Designing a nanobody against PBS lyase

Target, PBS lyase from Archangiaceae: MRHSVKRCALSLIALLSWGAASTTLAQVDSRTASLSRQLGQGMEPGARSRAASGLGASDDPEALGPLCEGLKDTSEQVRAAAAQALGVLKEVAGVECLKARKGEPDSAARAAILASLKTLQSLKEQPPRFYVQLVDVKDRTGQLSPEVLRFTEARMRRKLSQMGAMVAPVRENKAAAQGVLRKYGVRGFRLQAEIHDTESGGLQVTMACISYPDQTLLGDVELHAAGAKPEDLLKVLAPRIIEEAADTFEWDT

Starting nanobody, numbered sequentially along the chain: QVQLVESGGGSVQAGGSLRLSCAASGSTLSRYNMAWFRQAPGKGREGVAVILADPFYADAVKGRFTISQDNAKNTLYLQMNSLKPEDTAMYYCAALRASGRRNPLDNTGSVAYWGQGTQVTVSS

Structure prediction before any mutation:
């Protein structure tokens, strides 16, 4: 109930409604693709460093691969920027590429690697705040491709991870799930999302929240949006419905 | 606008089966989560079953009733097996809005549209 930062993010929908001329899901992340290309192929170290910083700030899990490659850049400025960006992105999987960078000769780049390793290792070692089983998103519109649904689910999963969720496997017996809950002293939730048309020609996402593993229906929440292509609407709605569920059902209390 | 019309009610002996149908107007099934409620004589309306992504059931009907929908036919169904006299009620099709922090089956306030109802009578 106290994560009202999402309510202030209504400006994201306004930005998408006016700026997105040619967006698929690859197009939905066209800024990430552009920055990745600039980081990998840009002629100037300064431009590559700015691209690395932009990728770190993008909050896009697809930035991880390009940033890990940036650790091998010929410019120490770019290597330092890539290392710092990995820490800002806060993808724990970045630990692997940062560790693999051995013998960094530049002191600023080495310091950035060590600082980002410390940040990501600390996140990796934090106990989970809750345990979540995320069910495949159901399309009630009949108009969304499997690829759009898969990327929507990935955005939901990333938001859950950012909030400190441990994601439960799709097949797990009740005793195993209960063991995880006892080990970490956390609550478990099963989340079921559906996408509906609206009368205004937009989309509505509903999310049922179920206690897990006992499977008691706790309730459901909904958000709606319009004024952009379905893919662009879901880019915003996916993380927001997770935040709305967490707030409504008080996951971290 | 939204119209929900139930059919398939009737009288049956205990242990019998009935299948209820709810014909929905236009795009209702693509726009709303659907549910069945019932009202026994002298009682309030209570939730029977809802389709969210998976179906959920009231405890009294679990294992005996099955909710389903056919989006191509714009129709919601309730298959009722092993019927008991306690199942005697007027059965209503419902289109829902989100219930928030409350189980939709316990929250008639989240119902956006009701059908007219169909009577089910189960005799001993």
């Amino acid at each position: 109930m106290r994560h009202s930062v999402k309510r202030c993010a209504l400006s994201l929908i306004a930005l998408l409604s006016w700026g997105a001329a040619s967006t698929t899901l690859a197009q939905v992340d066209s800024r990430t693709a552009s920055l990745s290309r600039q980081l990998g192929q840009g002629m100037e170290p300064g431009a590559r460093s700015r691209a690395a910083s932009g990728l770190g700030a993008s909050d896009d899990p697809e930035a991880l691969g390009p940033l890990c490659e940036g650790l091998k850049d010929t410019s120490e400025q770019v290597r330092a920027a890539a290392a710092q960006a990995l820490g800002v992105l806060k993808e724990v999987a970045g630990v692997e590429c940062l560790k693999a960078r051995k013998g960094e000769p530049d002191s600023a780049a080495r310091a950035a690697i060590l600082a980002s390793l410390k940040t990501l290792q600390s996140l990796k070692e934090q106990p989970p705040r809750f345990y979540v089983q995320l069910v495949d998103v159901k399309d009630r519109t009949g108009q969304l491709s499997p690829e759009v649904l898969r990327f929507t689910e990935a955005r939901m999963r990333r938001k859950l991870s950012q909030m400190g969720a441990m994601v439960a496997p799709v097949r797990e017996n009740k005793a195993a799930a209960q063991g995880v809950l006892r080990k970490y002293g956390v609550r478990g939730f099963r989340l079921q999302a559906e996408i509906h048309d609206t009368e205004s020609g937009g989309l509505q996402v509903t999310m049922a929240c179920i206690s897990y593993p006992d499977q008691t229906l706790l309730g459901d929440v909904e958000l709606h949006a319009a004024g952009a292509k379905p893919e662009d609407l879901l880019k915003v709605l996916a993380p927001r419905i997770i935040e709305e569920a967490a707030d409504t059902f008080e996951w971290d209390t | 606008q939204v119209q929900l019309v139930e059919s398939g009610g009737g009288s049956v002996q205990a242990g019998g089966s009935l299948r209820l149908s709810c014909a929905a107007s236009g795009s209702t099934l693509s726009r709303y989560n659907m549910a069945w409620f019932r009202q026994a004589p002298g009682k309030g309306r209570e939730g029977v079953a809802v389709i969210l992504a998976d179906p959920f059931y009231a405890d009294a009907v679990k294992g005996r009733f099955t909710i389903s929908q056919d989006n191509a036919k714009n129709t919601l169904y309730l298959q009722m097996n092993s019927l008991k006299p306690e199942d005697t009620a007027m059965y209503y099709c419902a289109a829902l809005r989100a219930s928030g922090r409350r189980n939709p089956l316990d929250n008639t306030g989240s119902v956006a549209y009701w059908g007219q109802g169909t009577q089910v009578t189960v005799s001993s």

All structures and mutation effects here come from computation, and none was measured in an experiment.

Problem 1. Each round mutates the parent, the best nanobody so far. What happens when alanine 98, in CDR3, is changed to serine?

Solution. Computed binding goes down. Like alanine, serine rests against the target's Asp220, Val221 and Glu222 and keeps a backbone hydrogen bond with Glu222. The contacts do not explain the loss, though the added hydroxyl may shed water without finding a partner. Alanine stays.

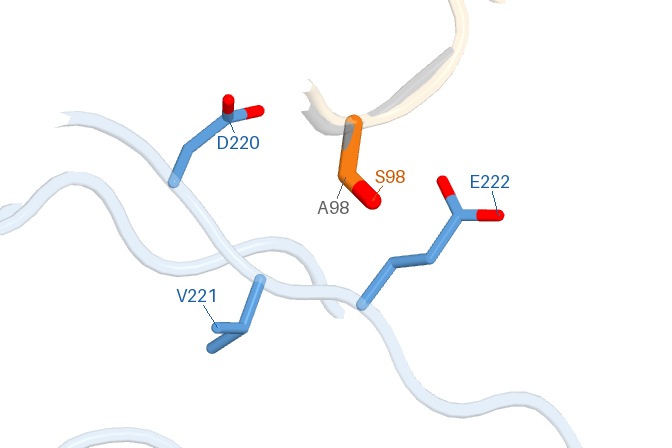
Alanine 98 to serine beside Asp220, Val221 and Glu222, with the old side chain gray, the new one orange and target residues blue. Each close-up shows one of several predicted models, with close polar atoms joined by dashes; some don't hold up in repeat predictions, and the text doesn't count them.

Problem 2. How does the parent respond to changing asparagine 103 to valine in CDR3?

Solution. The mutation is predicted to weaken binding greatly. Asparagine lies against the target's Leu217, whereas the valine variant cannot be placed reliably. A hydrophobic residue might seem a good neighbor for leucine, but valine's branching may disturb the loop's shape. The parent is kept.

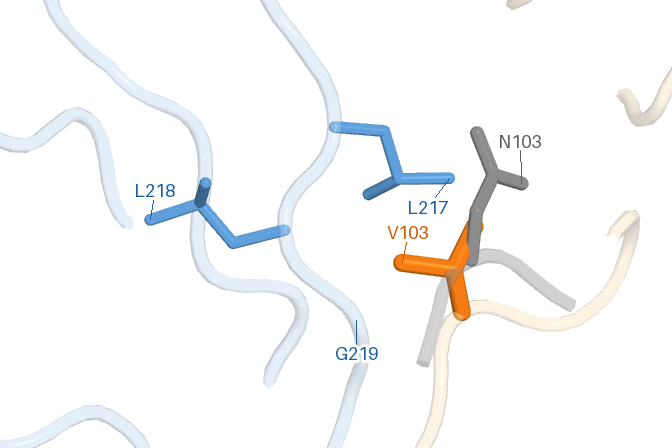
Asparagine 103 to valine, with target residues Leu217, Leu218 and Gly219.

Problem 3. What follows from changing alanine 98 to glutamate?

Solution. Computed binding falls steeply, and the mutation is dropped. No dependable model of the complex emerges. Alanine sits beside the target's acidic Asp220 and Glu222, so a longer, negatively charged side chain probably brings both crowding and repulsion.

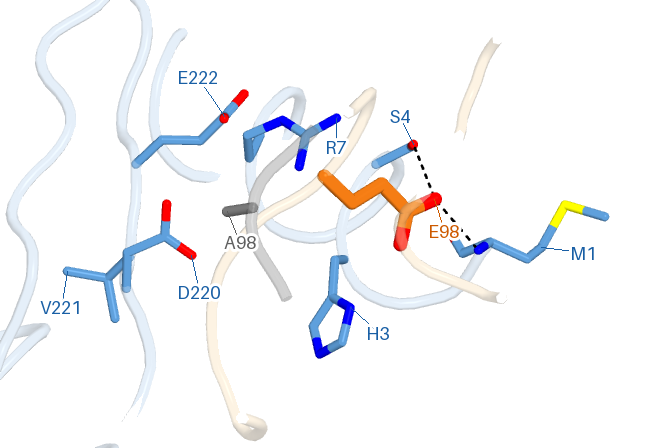
Alanine 98 to glutamate, with target residues including Asp220, Val221 and Glu222.

Problem 4. What is the effect of glycine 100 to methionine, also in CDR3?

Solution. This is predicted to weaken binding severely. Glycine forms a backbone-to-backbone hydrogen bond with the target's Asp220. Methionine still bonds to that residue, but the nanobody shifts. Its Ser30 loses hydrogen bonds to the target's His196 and Asp197, and new ones to Arg140 and Gln192 evidently fail to compensate. The close backbone approach may leave little room for a side chain, and glycine is retained.

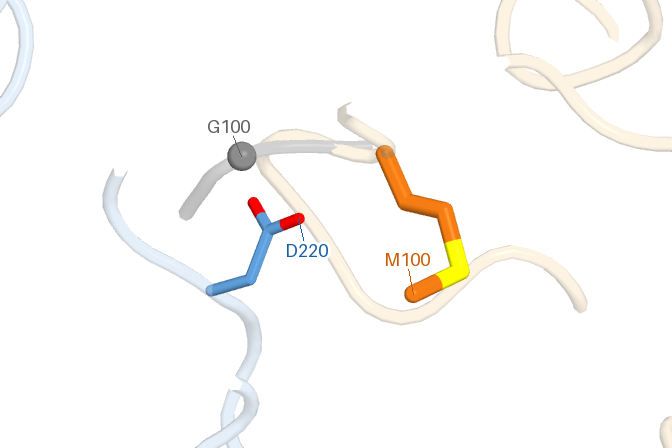
Glycine 100 to methionine near target Asp220, with the old binder laid onto the new pose.

Problem 5. How does arginine 101 to leucine, in CDR3, fare?

Solution. Computed binding drops sharply. Arginine leans on the target's Thr248 and Phe249 and forms a salt bridge with Glu250. Leucine cannot make that charge pair, but with no trustworthy pose for the variant, the cause could equally lie in how it shapes the loop. The parent stands.

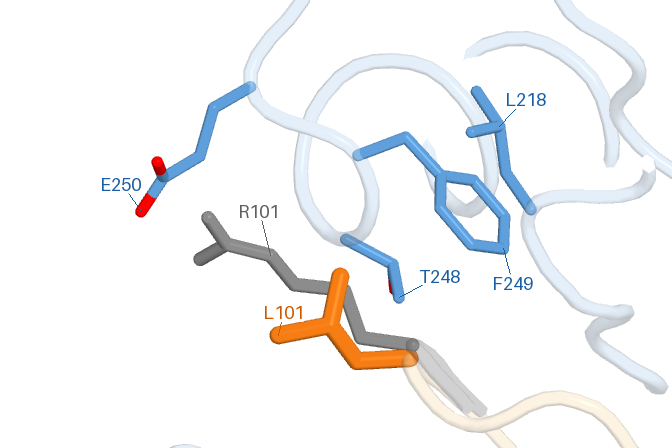
Arginine 101 to leucine, with target residues Leu218, Thr248, Phe249 and Glu250.

Problem 6. In CDR2, what does alanine 53 to histidine do?

Solution. It is predicted to strengthen binding greatly. Alanine touches the target's Gln192 and Glu194 and makes backbone hydrogen bonds with Lys138 and Glu194. Histidine preserves these, extends against Val135 and Lys138, and hydrogen-bonds to the backbone of Asp136. The nanobody's Leu52 also gains a backbone bond with Gln192. The larger side chain seems to fill space that alanine leaves empty, and this variant becomes the parent.

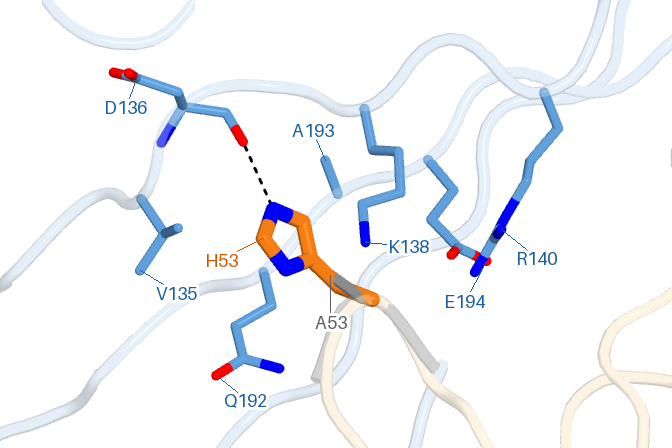
Alanine 53 to histidine, with target residues including Val135, Asp136, Lys138, Gln192 and Glu194.

Problem 7. What results from combining arginine 31 to proline in CDR1 with alanine 98 to leucine and arginine 101 to lysine?

Solution. Computed binding goes far down, and none is kept. In the parent, Arg31 lies along the target's Asp197, Thr198 and Glu199, while the variant has no reliable placement. Proline might strain CDR1, leucine might crowd the target's Val221, or lysine might pair less well with Glu250. This round cannot separate those possibilities.

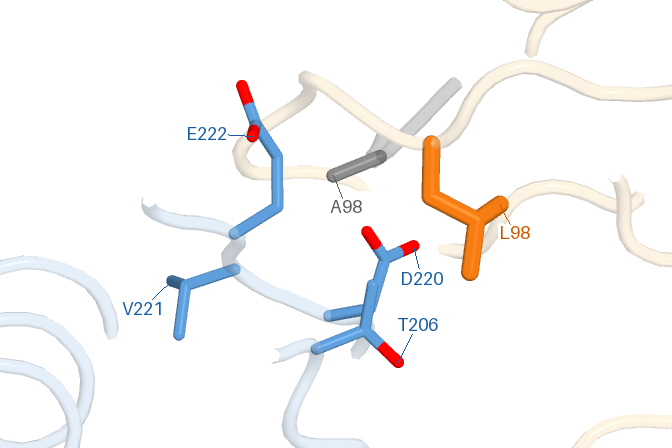
Alanine 98 to leucine, with target residues Thr206, Asp220, Val221 and Glu222.

Problem 8. With His53 now in the parent, how does alanine 98 to serine perform?

Solution. Again it is predicted to weaken binding, with its own contacts unchanged. Elsewhere, the nanobody's Asp54 gains hydrogen bonds with the target's Gln192, while its Leu52 loses one to Gln192 and its Asn33 loses one to Thr206. The exchange may be unfavorable, although the cause remains uncertain. Alanine stays.

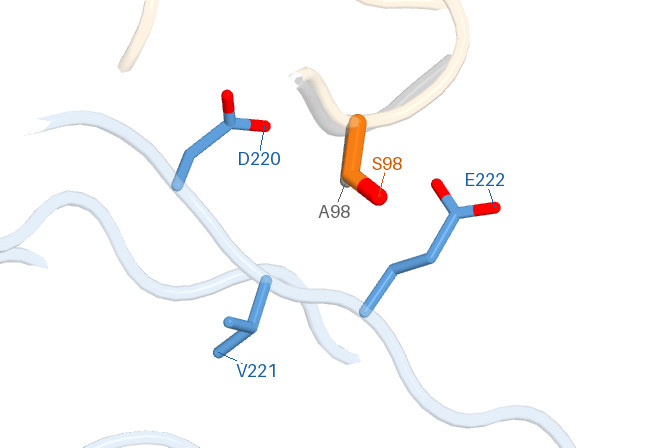
Alanine 98 to serine, with target residues Asp220, Val221 and Glu222.

Problem 9. This round joins arginine 31 to tyrosine, alanine 98 to phenylalanine and, in CDR3, arginine 102 to glutamine. What is the result?

Solution. Computed binding declines steeply, so the parent is unchanged. The variant's position on the target is unresolved. Arg102 only grazes the target's Leu218 to Asp220 stretch, but both arginine replacements remove positive charge near acidic residues, and phenylalanine is bulky for position 98. No single mutation can be blamed.

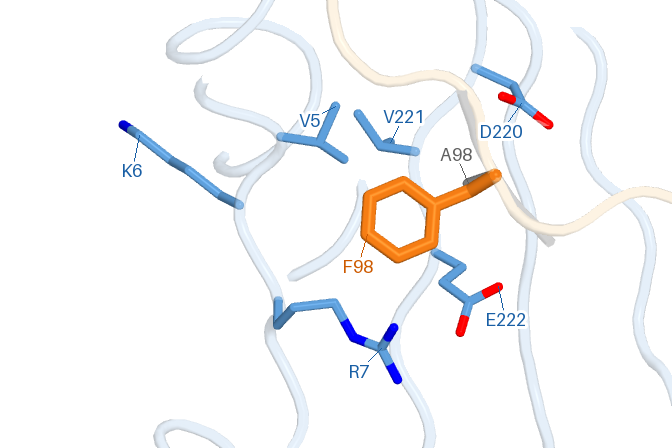
Alanine 98 to phenylalanine, with target residues including Asp220, Val221 and Glu222.

Problem 10. What about histidine 53 to glutamate, together with arginine 97 to lysine and alanine 98 to histidine in CDR3?

Solution. The set is predicted to weaken binding greatly and is discarded. No convincing complex forms in the model. Glutamate would bring negative charge near the target's Glu194, and histidine would add bulk beside Val221. Arg97 has only slight contact with the target's Asp220 and Glu222, but its replacement cannot be cleared either.

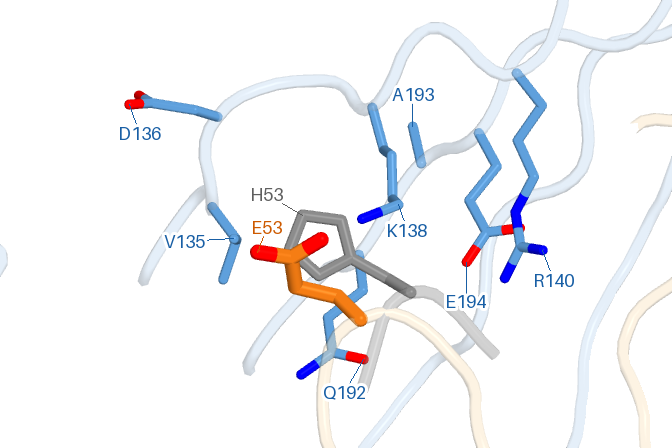
Histidine 53 to glutamate, with target residues including Asp136, Lys138, Gln192 and Glu194.

Problem 11. How do leucine 52 to threonine in CDR2, histidine 53 to tryptophan and arginine 101 to histidine work together?

Solution. Computed binding goes down by a wide margin, leaving the parent in place. Leu52 covers the target's Ala208 and Leu217, and the smaller, polar threonine might cover them poorly. Tryptophan may be too large, and histidine is unlikely to preserve the Glu250 salt bridge. Without a credible pose, these remain guesses.

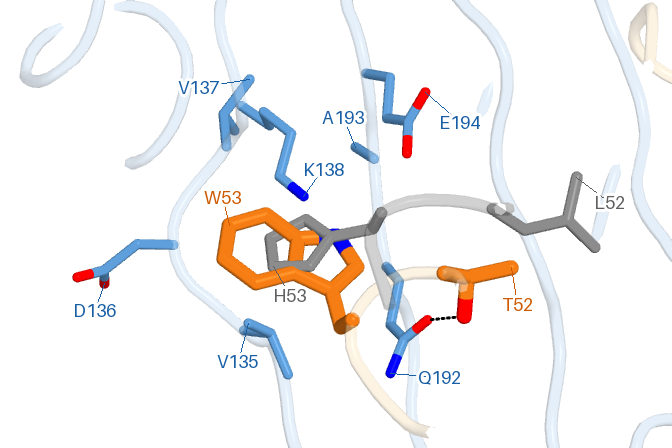
Histidine 53 to tryptophan and leucine 52 to threonine, with target residues including Val135, Lys138, Gln192 and Glu194.

Problem 12. What comes of leucine 52 to phenylalanine, alanine 98 to serine and arginine 101 to proline?

Solution. Together they are predicted to strengthen binding, and all three enter the parent. Phenylalanine keeps the contacts with the target's Ala208 and Leu217 and reaches Asp220, while its backbone bond moves from Gln192 to Arg140. Serine keeps alanine's contacts. Proline still meets Thr248 and Phe249 but gives up the Glu250 salt bridge, so losing that bridge need not explain leucine's result in round 5.

Elsewhere, the nanobody's Arg102 gains a backbone bond with the target's Leu218, and its Asp54 bonds to Gln192, although His53 and Asn33 lose some contacts. Better filling by phenylalanine or loop stiffening by proline could account for the gain, but neither is tested alone. Serine, unfavorable by itself, may simply be carried along.

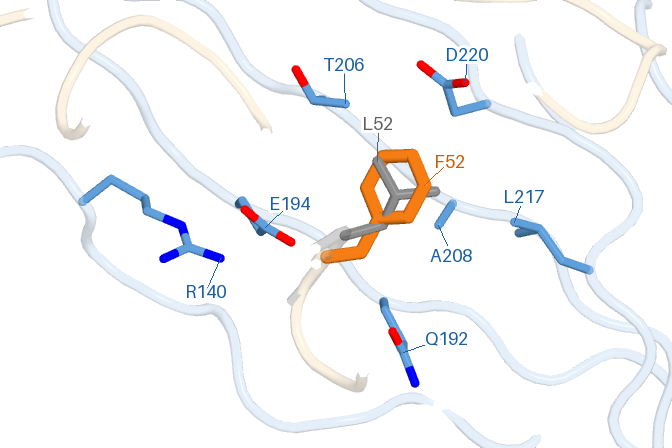
Leucine 52 to phenylalanine, with target residues including Arg140, Ala208, Leu217 and Asp220.

Problem 13. What happens with asparagine 33 to glutamine in CDR1 and phenylalanine 56 to aspartate in CDR2?

Solution. Computed binding falls a long way, and neither is adopted. Asn33 hydrogen-bonds to the target's Glu194 and His196, and Phe56 rests on Ile210 and Leu217. The variant cannot be docked with confidence. Putting a charge against hydrophobic residues is probably costly, and the longer glutamine may also misplace its amide.

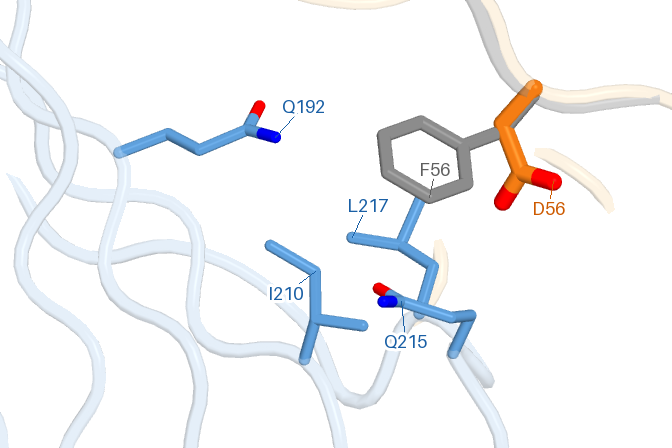
Phenylalanine 56 to aspartate near target Gln192, Ile210, Gln215 and Leu217, with the variant laid onto the earlier design's pose.

Problem 14. What does arginine 31 to threonine do alone?

Solution. Computed binding stays about level. Arginine lies against the target's Asp197 and Glu199, whereas threonine merely brushes these and nearby residues. The long, charged side chain apparently contributes little here. With no clear gain, arginine remains.

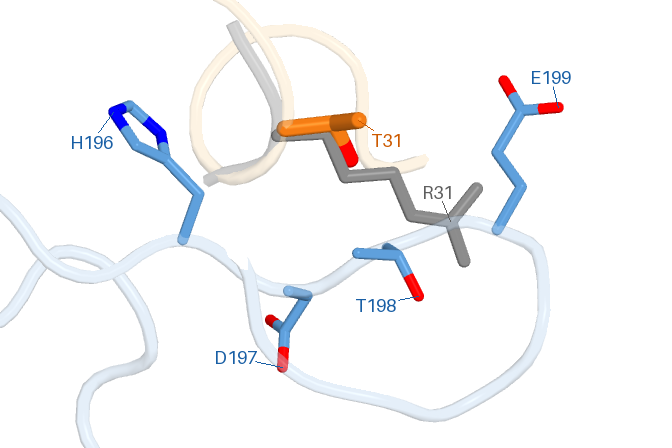
Arginine 31 to threonine, with target residues His196, Asp197, Thr198 and Glu199.

Problem 15. How does histidine 53 to asparagine compare with the parent?

Solution. Predicted binding is essentially unchanged. Asparagine loses contact with the target's Val135 but still meets Lys138 and Gln192 and keeps the backbone bond with Glu194. A medium-sized side chain seems sufficient, even without a ring. Histidine is kept.

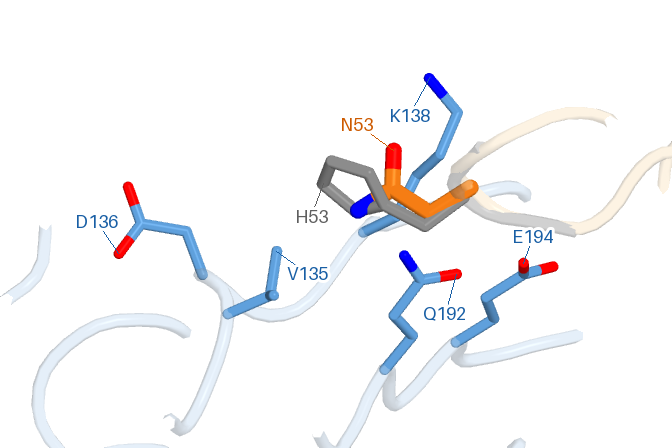
Histidine 53 to asparagine, with target residues Val135, Asp136, Lys138, Gln192 and Glu194.

Problem 16. What is the effect of histidine 53 to isoleucine with arginine 102 to lysine?

Solution. Computed binding goes up, and both are carried forward. Isoleucine retains histidine's contacts with the target's Val135, Lys138, Gln192 and Glu194, nestles against Glu194 as well, and adds a backbone bond with Gln192. Lysine preserves arginine's backbone bond with Leu218. The contacts suggest that isoleucine fits well among the nonpolar parts of these side chains, but the two mutations are not tested separately.

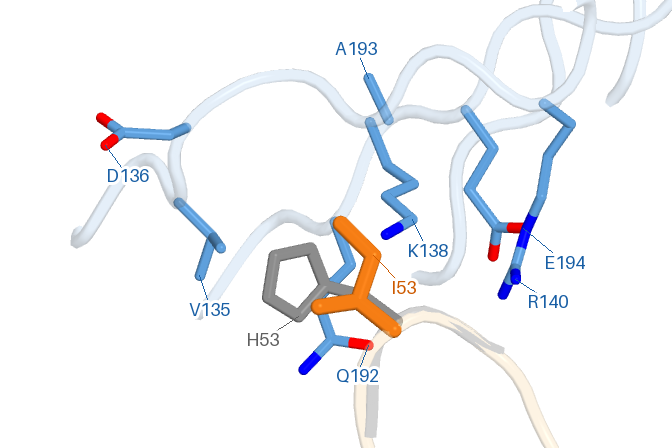
Histidine 53 to isoleucine, with target residues including Val135, Lys138, Gln192 and Glu194.

This last parent is the best design overall and is predicted to bind far more strongly than the start, in a confidently modelled complex. It carries Phe52, Ile53, Ser98, Pro101 and Lys102.

Final nanobody: QVQLVESGGGSVQAGGSLRLSCAASGSTLSRYNMAWFRQAPGKGREGVAVIFIDPFYADAVKGRFTISQDNAKNTLYLQMNSLKPEDTAMYYCAALRSSGPKNPLDNTGSVAYWGQGTQVTVSS

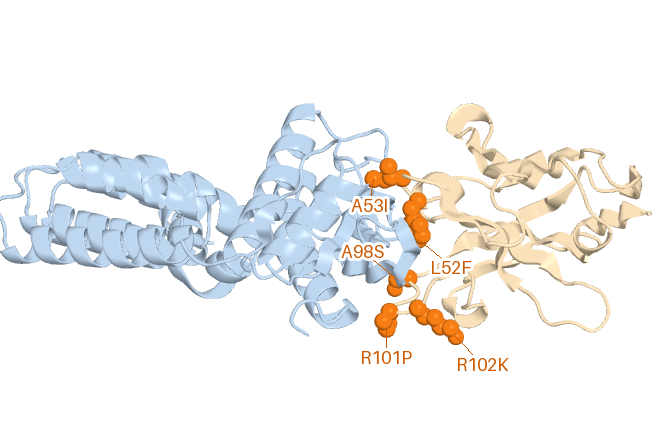
The whole final complex, with the target pale blue, the binder pale orange and side chains that differ from the start as orange spheres.

Against this target, the predictions favor a CDR2 that fills the surface well. The clearest gain comes at nanobody position 53, where a medium-sized, uncharged side chain reaches toward the target's Val135, Lys138 and Gln192. The best design also sets aromatic residues at 52 and 56 over the target's Ala208, Ile210 and Leu217, and pairs its Asp54 with Arg190. In CDR1, its Ser30 and Asn33 hydrogen-bond to the target's Glu194, His196 and Asp197, while position 31 tolerates threonine.

For CDR3, the predictions favor backbone hydrogen bonds along the target's Leu218 to Glu222 strand, with a small residue at nanobody position 98, glycine at 100 and asparagine at 103. Proline can serve at 101, at least alongside Phe52 and Ser98. They disfavor glutamate at 98, methionine at 100, leucine at 101 and valine at 103. Bulk at 98, acidic residues at 53 or 56, tryptophan at 53 and threonine at 52 also look risky, though that evidence comes only from combined mutations.